The target is a DUF3299 domain-containing protein: MNKLITVVIFFFSLSTFGQIETNWLELRDVHYKSEYNEEYDSYFQVPFFGKKIEELANKEVKITGYMLTLAPDAGVYVLSQNPYADCFFCGYGGPETAIELVLKPGHDEFLMDELVTVTGTFQLNYDDIMSGVYKIIDAVAIKE

The starting minibinder is: SEEEERQERIEYLRRRFFEVLDEFLENGGEGPEEVLAELIELRKELAEAQGVTLDPAVIRILKEFVLNE

Co-folded model of the target and the binder:
């Protein structure tokens, strides 16, 4: 009886309960199609996410990248696959290389290009053309 | 070659974009509307040279960053 309880506890402690570790290679499984948007009378690139990315939606995730402190006084933080000099906003790579962050209140201060590991609730953006394709809310960033 | 010239233009536009952005940050954010217009124009030229469509999210993020909104 005690050995059975120990085994159950051990299995739970071996899995990160409710947290899925992901990486930029997995997040690359997205493609874009140009589609007409009636509201703006214009064509925009609309994301179509792969199966593994769809499975991350609304899940607790963990991912490592470069912190871009774009407007820290306004709470604008982005996790980037690449350093600032090679980031999406500077014309390198696609939207899938950036994750908008909503950090939990009371978070640490960060310098541009700090390597951090972020945990939080992963969200996909299907239809807001003014936002990136990935977001992590309730986010906690830990300096590497 | 034409491809070499295009890659040189891409590198020039990326370097120029960072120079404008870095100078703006170093001078304490003076002239944000003029800087934003220049950054958007550079990004449009860069997207054209790269053969891609400029993502509106890039423009939104630049506005938030530069105008502190």
């Amino acid at each position: 009886m005690n050995k059975l309880i120990t085994v159950v506890i051990f299995f739970f402690s071996l899995s990160t309960f409710g947290q899925i570790e992901t990486n930029w290679l997995e997040l690359r499984d997205v493609h874009y199609k140009s589609e007409y948007n009636e509201e703006y009378d214009s064509y925009f690139q609309v994301p179509f996410f792969g199966k593994k990315i769809e499975e991350l939606a609304n899940k607790e995730v963990k991912i490592t990248g470069y912190m871009l402190t774009l407007a820290p006084d306004a709470g604008v933080y982005v996790l980037s696959q690449n350093p600032y000099a090679d980031c999406f906003f500077c014309g390198y790579g696609g939207p899938e290389t950036a994750i908008e962050l909503v950090l939990k209140p009371g978070h640490d201060e960060f310098l541009m290009d700090e390597l951090v590991t972020v945990t939080g609730t992963f969200q996909l953006n299907y239809d807001d053309i003014m936002s990136g394709v990935y977001k992590i809310i309730d986010a906690v960033a830990i300096k590497e | 070659s034409e491809e070499e010239e295009r890659q040189e233009r891409i590198e020039y536009l990326r370097r120029r974009f960072f120079e404008v952005l870095d100078e703006f940050l170093e001078n304490g954010g003076e002239g944000p509307e003029e800087v934003l217009a220049e950054l958007i124009e550079l990004r449009k030229e860069l997207a054209e040279a790269q053969g891609v469509t400029l993502d509106p999210a890039v423009i939104r993020i630049l506005k938030e960053f530069v105008l502190n909104e």

All structures and binding effects here are computed rather than measured, so they may be mistaken.

## Step 1: Thr53

Is swapping the binder's Thr53 to Met affinity-enhancing, affinity-reducing or affinity-neutral? Affinity-neutral, by prediction. In a binder loop, Thr53 only grazes the target's Gln45. The longer Met rests against that residue but gains no other partner, which seems too little to matter. The starting design remains the reference, the best design so far, on which each variant is built.

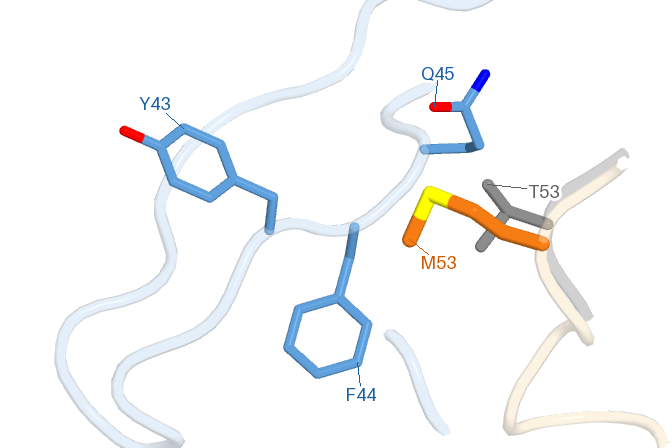
Thr53 to Met, with the old side chain gray, the new one orange, and the target's Tyr43, Phe44 and Gln45 blue. Only one of the repeated predictions is pictured each time, with dashes for its possible hydrogen bonds; the description keeps to bonds found in a majority of the models.

## Step 2: Gln50 and Arg60

What are Gln50 to Lys and Arg60 to Phe likely to do to binding? They are predicted to diminish it. Gln50, in binder helix 2, hydrogen-bonds to the backbone of the target's Gly91. Arg60, in helix 3, forms a salt bridge with the target's Glu100 and a hydrogen bond to its Met130 backbone. Phe can make neither, which may explain the loss, but the variant cannot be placed reliably and either swap could be responsible.

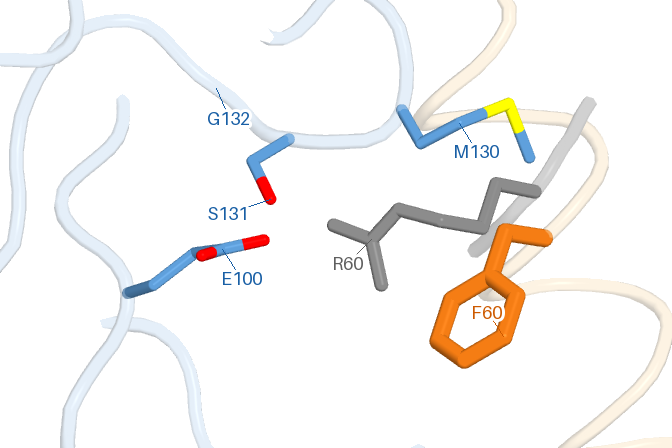
Arg60 to Phe, with the target's Glu100, Met130, Ser131 and Gly132.

## Step 3: Arg14 and Gln50

Does a variant with Arg14 to Gly and Gln50 to Arg gain or lose affinity? It loses predicted affinity. From binder helix 1, Arg14 pairs with the target's Asp86, hydrogen-bonds to its Ala85 backbone and lies against its Tyr92. Gly has no side chain for this work and can loosen a helix, while Arg50 may disturb the bond to the target's Gly91. Without a dependable model of the complex, both remain guesses.

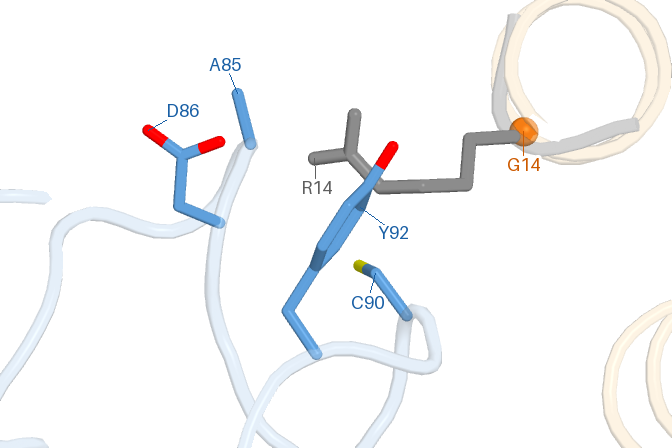
Arg14 to Gly, with the target's Ala85, Asp86, Cys90 and Tyr92.

## Step 4: Leu25

Does the Leu25 to Val variant bind less or more avidly than the reference? About equally avidly, as modelled. Leu25, in binder helix 1, just brushes the target's Tyr84, and the shorter Val makes no lasting contact. So faint a touch appears dispensable, and the reference stays.

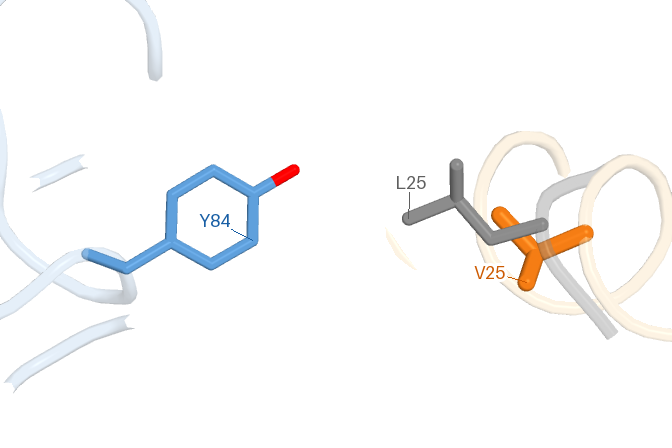
Leu25 to Val, with the target's Tyr84.

## Step 5: Arg60 and Ile61

Would Arg60 to Tyr with Ile61 to Val make the binder better? Probably not; the prediction looks worse. Both sit in binder helix 3. Tyr lacks the charge to pair with the target's Glu100, and Val trims a side chain that leans on the target's Phe89. Either could hurt, and the new contacts are too uncertain to say which.

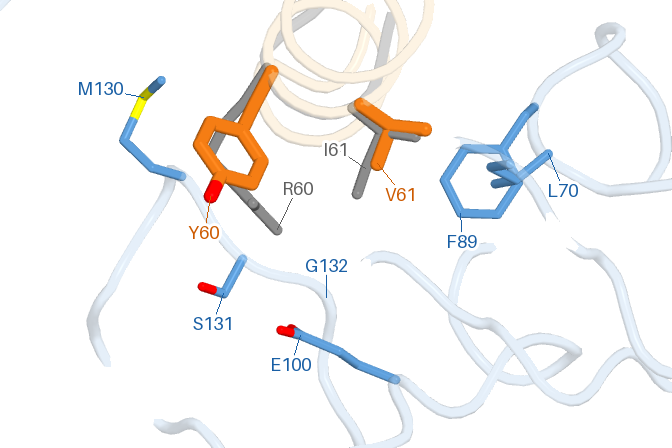
Arg60 to Tyr and Ile61 to Val, with the target's Leu70, Phe89, Glu100, Met130, Ser131 and Gly132.

## Step 6: Arg43 and Asn68

How would you categorise Arg43 to Gln with Asn68 to Ser? Strongly affinity-reducing, by prediction. Arg43, in binder helix 2, hydrogen-bonds to the backbone of the target's Phe89 and touches its Cys90. Asn68, in helix 3, only skims the target's Ala71 and Ala74. That makes losing Arg's long reach the likelier cause, though the swaps are not tested apart and no trustworthy bound structure emerges.

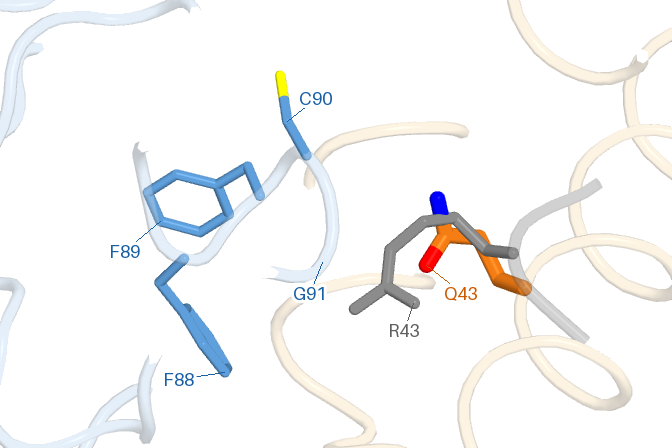
Arg43 to Gln, with the target's Phe88, Phe89, Cys90 and Gly91.

## Step 7: Arg14

What is Arg14 to Met likely to do to binding? The expected effect is to diminish it. Met is long and flexible like Arg, but offers no charge for the target's Asp86 and no hydrogen-bond donor for its Ala85 backbone. This suggests that the target loop prefers a polar partner, although where Met would settle is unclear.

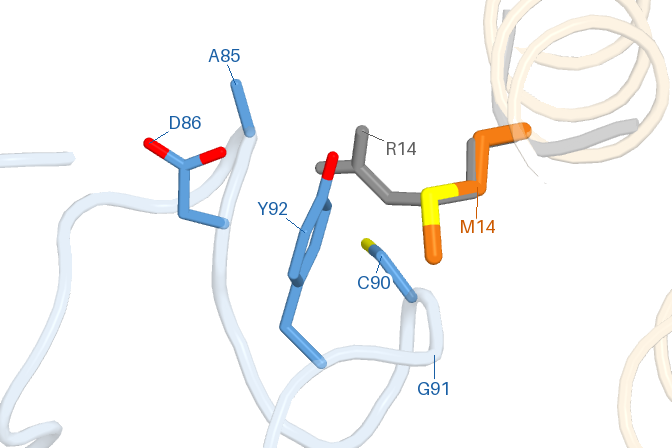
Arg14 to Met, with the target's Ala85, Asp86, Cys90, Gly91 and Tyr92.

## Step 8: Arg14 and Leu46

With Arg14 to Ser and Leu46 to Thr, is affinity gained or lost? Neither; predicted affinity is roughly conserved. Ser14 gives up Arg's links to the target's Ala85 and Asp86, but still touches its Tyr92 and now hydrogen-bonds to it. Thr46, in binder helix 2, stays at the fringe, near the target's Gly91. The new bond may offset the losses, as may added packing by the binder's Arg43 and Pro56. Neither swap is kept.

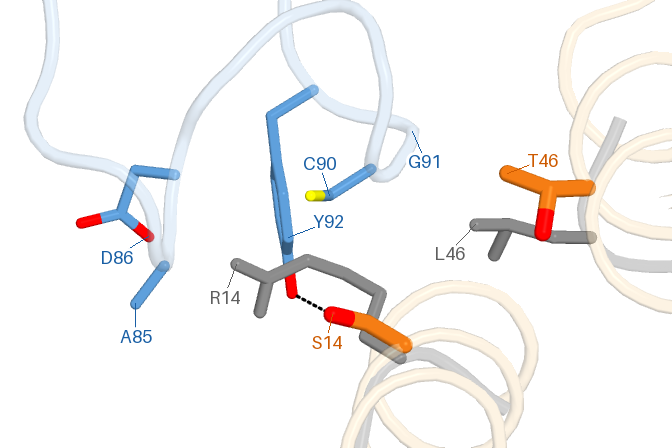
Arg14 to Ser and Leu46 to Thr, with the target's Ala85, Asp86, Cys90, Gly91 and Tyr92.

## Step 9: Pro56 and Phe65

Do Pro56 to Val and Phe65 to Trp make the design bind less or more avidly? Far less avidly, the prediction says. In binder helix 3, Pro56 nestles against the target's Phe44 and Ile129, and Phe65 meets its Leu70. Val may alter the start of the helix, or Trp may be too bulky. The variant has no convincing placement, so the cause stays open.

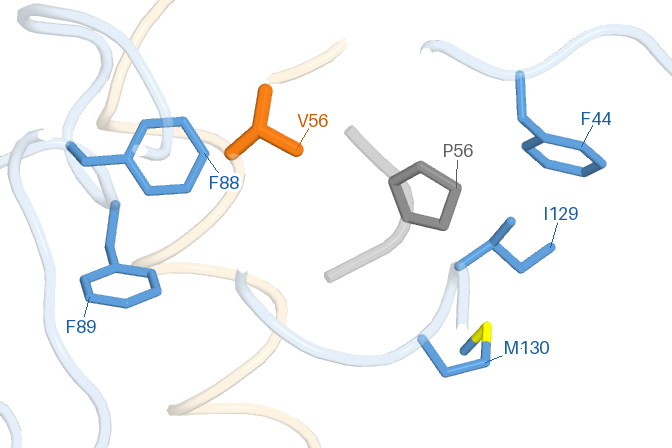
Pro56 to Val, laid onto the reference's pose, with the target's Phe44, Phe88, Phe89, Ile129 and Met130.

## Step 10: Thr53

Would Thr53 to Pro make the binder better? Probably, yes, and by a large predicted margin. Where Thr hardly reaches the target's Gln45, Pro lies along the target strand at Tyr43, Phe44 and Gln45. Its ring restricts the backbone and may hold the binder loop in a shape that fits, as flexible Met would not. The gain comes despite some losses, including the hydrogen bond from the binder's Gln50. This variant becomes the reference.

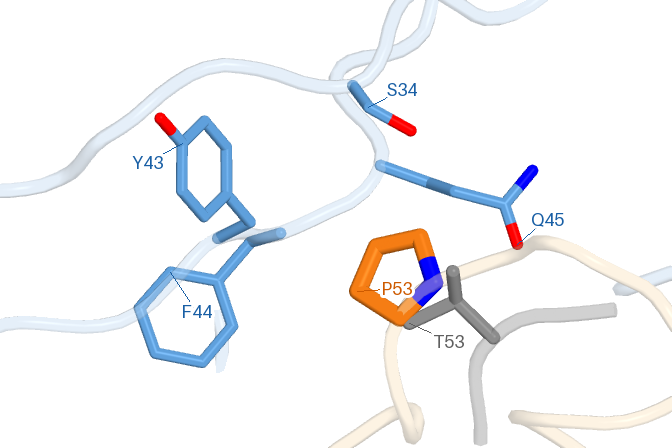
Thr53 to Pro, with the target's Ser34, Tyr43, Phe44 and Gln45.

## Step 11: Arg60

Is Arg60 to Met affinity-enhancing, affinity-reducing or affinity-neutral? It is computed to be sharply affinity-reducing. Met touches the target's Met130, but loses both the hydrogen bond to that residue's backbone and the salt bridge with its Glu100. The binder's Pro53 also loses part of its hold on the strand. Together with the Phe and Tyr variants, this single swap suggests that hydrophobic bulk cannot replace Arg's polar interactions.

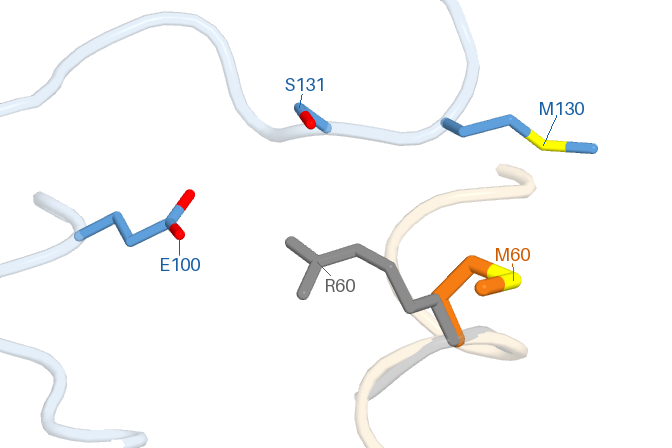
Arg60 to Met, with the target's Glu100, Met130 and Ser131.

## Step 12: Arg14

What is Arg14 to Thr likely to do to binding? It is predicted to diminish it greatly. In the current reference, Arg14 hydrogen-bonds to the backbone of the target's Gly91 and rests against its Gly91 and Tyr92. Thr keeps only the Tyr92 packing and, despite its hydroxyl, shows no bond like the one Ser makes in step 8. Actually forming a hydrogen bond to this loop may be what counts.

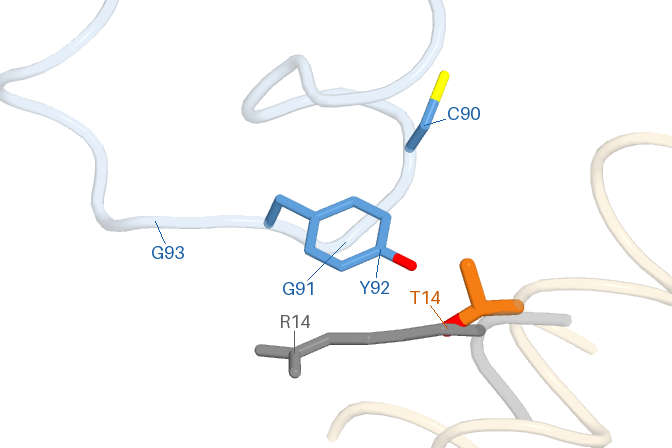
Arg14 to Thr, with the target's Cys90, Gly91, Tyr92 and Gly93.

## Step 13: Ala57

Does the Ala57 to Lys variant gain or lose affinity? It loses affinity, as modelled. Ala57, early in binder helix 3, sits against the target's Ser131. Lys also reaches the target's Phe88, Met130 and Gly132, while the binder's Asp55 loses touch with Phe88. More contact need not help: fitting a long, charged side chain here may cost more than it returns.

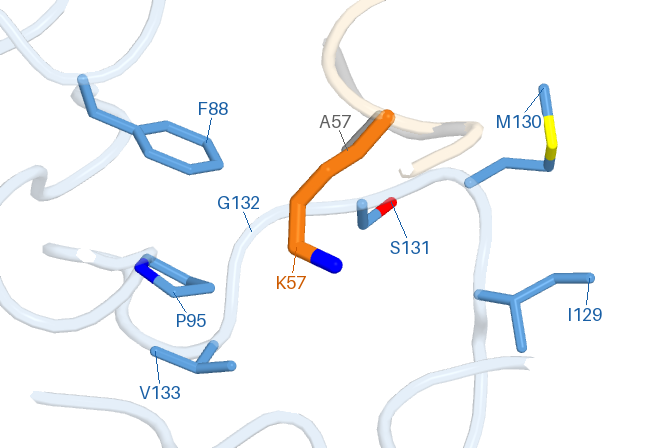
Ala57 to Lys, with the target's Phe88, Pro95, Ile129, Met130, Ser131, Gly132 and Val133.

## Step 14: Ile61 and Glu69

With Ile61 to Leu and Glu69 to Gln, does the design bind less or more avidly? More avidly, by prediction. Leu61 keeps the contact with the target's Leu70 and trades its Phe89 for its Val78, while the binder's Leu62 takes up Phe89. Gln69, at the binder's tail, lightly touches Leu70, where Glu had no stable contact, and the binder's Gln50 regains its hydrogen bond. A better fit to this hydrophobic patch is plausible, but neither swap can take sole credit. Both enter the reference.

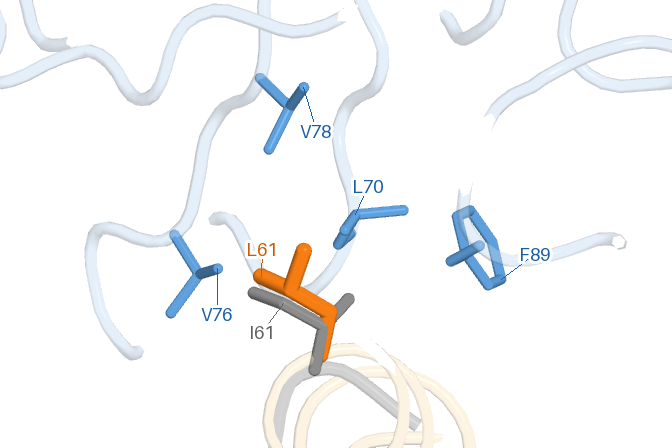
Ile61 to Leu, with the target's Leu70, Val76, Val78 and Phe89.

## Step 15: Pro53

Would Pro53 to Tyr make the binder better? Probably not; predicted binding looks unchanged. In this reference, Pro53 touches the target's Tyr43 and Gln45. Tyr instead lies against the target's Phe44 and Gln45 and hydrogen-bonds to the Gln45 backbone. Both residues engage the strand beyond Gln45, which may be why they fare alike. Pro stays.

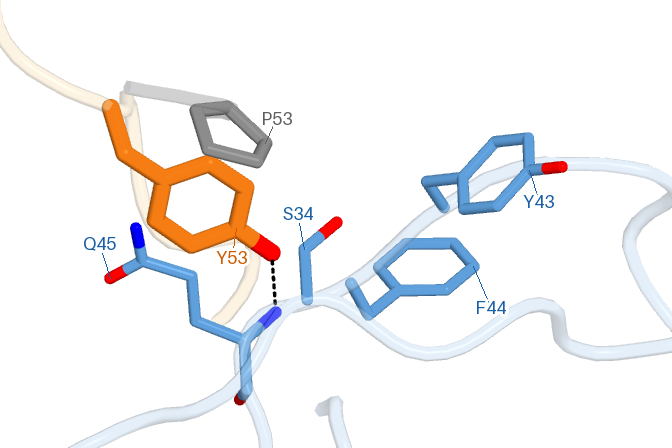
Pro53 to Tyr, with the target's Ser34, Tyr43, Phe44 and Gln45.

## Step 16: Phe17

How would you categorise Phe17 to Ile? Strongly affinity-enhancing, as computed. Both side chains reach from binder helix 1 to the target's Cys90, so that contact alone does not explain the gain. Nearby, the binder's Arg14 gains packing and a backbone hydrogen bond at Cys90, and its Phe18 moves from the target's Tyr84, Ala85 and Cys90 to Cys87. The smaller Ile may let the helix settle better against this loop. The swap is kept.

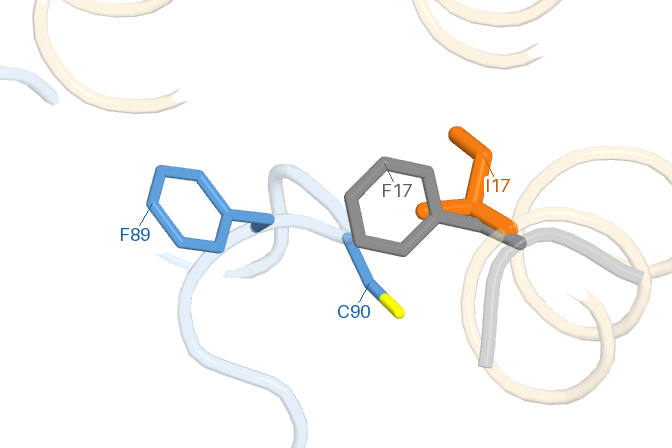
Phe17 to Ile, with the target's Phe89 and Cys90.

## What this target wants

The best design overall carries Phe17 to Ile, Thr53 to Pro, Ile61 to Leu and Glu69 to Gln. It is predicted to bind far better than the start, with a confidently modelled interface.

Its sequence is: SEEEERQERIEYLRRRIFEVLDEFLENGGEGPEEVLAELIELRKELAEAQGVPLDPAVIRLLKEFVLNQ

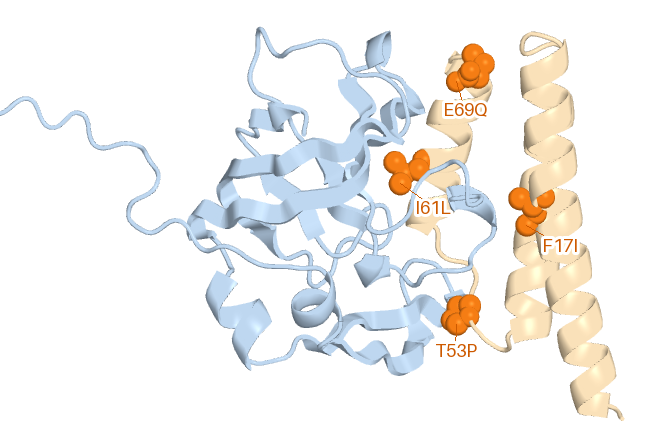
The whole final complex, with the target pale blue, the binder pale orange, and side chains that differ from the start as orange spheres.

The predictions favor a few polar anchors on the binder. Arg60 is the clearest, engaging the target's Glu100 and Met130 backbone. Position 14 appears to need a hydrogen bond to the target loop around Gly91 and Tyr92, which Arg supplies, as does Ser in one paired variant. Arg43, bonded to the target's Phe89 backbone, looks worth keeping, though it is never changed alone.

Around these anchors, the predictions favor well-fitted packing: Ile at binder position 17 against the target's Cys90, and Pro or Tyr at 53 along the target strand from Tyr43 to Gln45. Paired swaps give more tentative support to Leu61 and Phe65 on the hydrophobic patch around the target's Leu70 and Phe89, and to Pro56 against its Phe44 and Ile129.

On the binder, they argue against hydrophobic replacements for Arg60, side chains at 14 that make no hydrogen bond to the target, and a long, charged residue such as Lys in place of the small Ala57.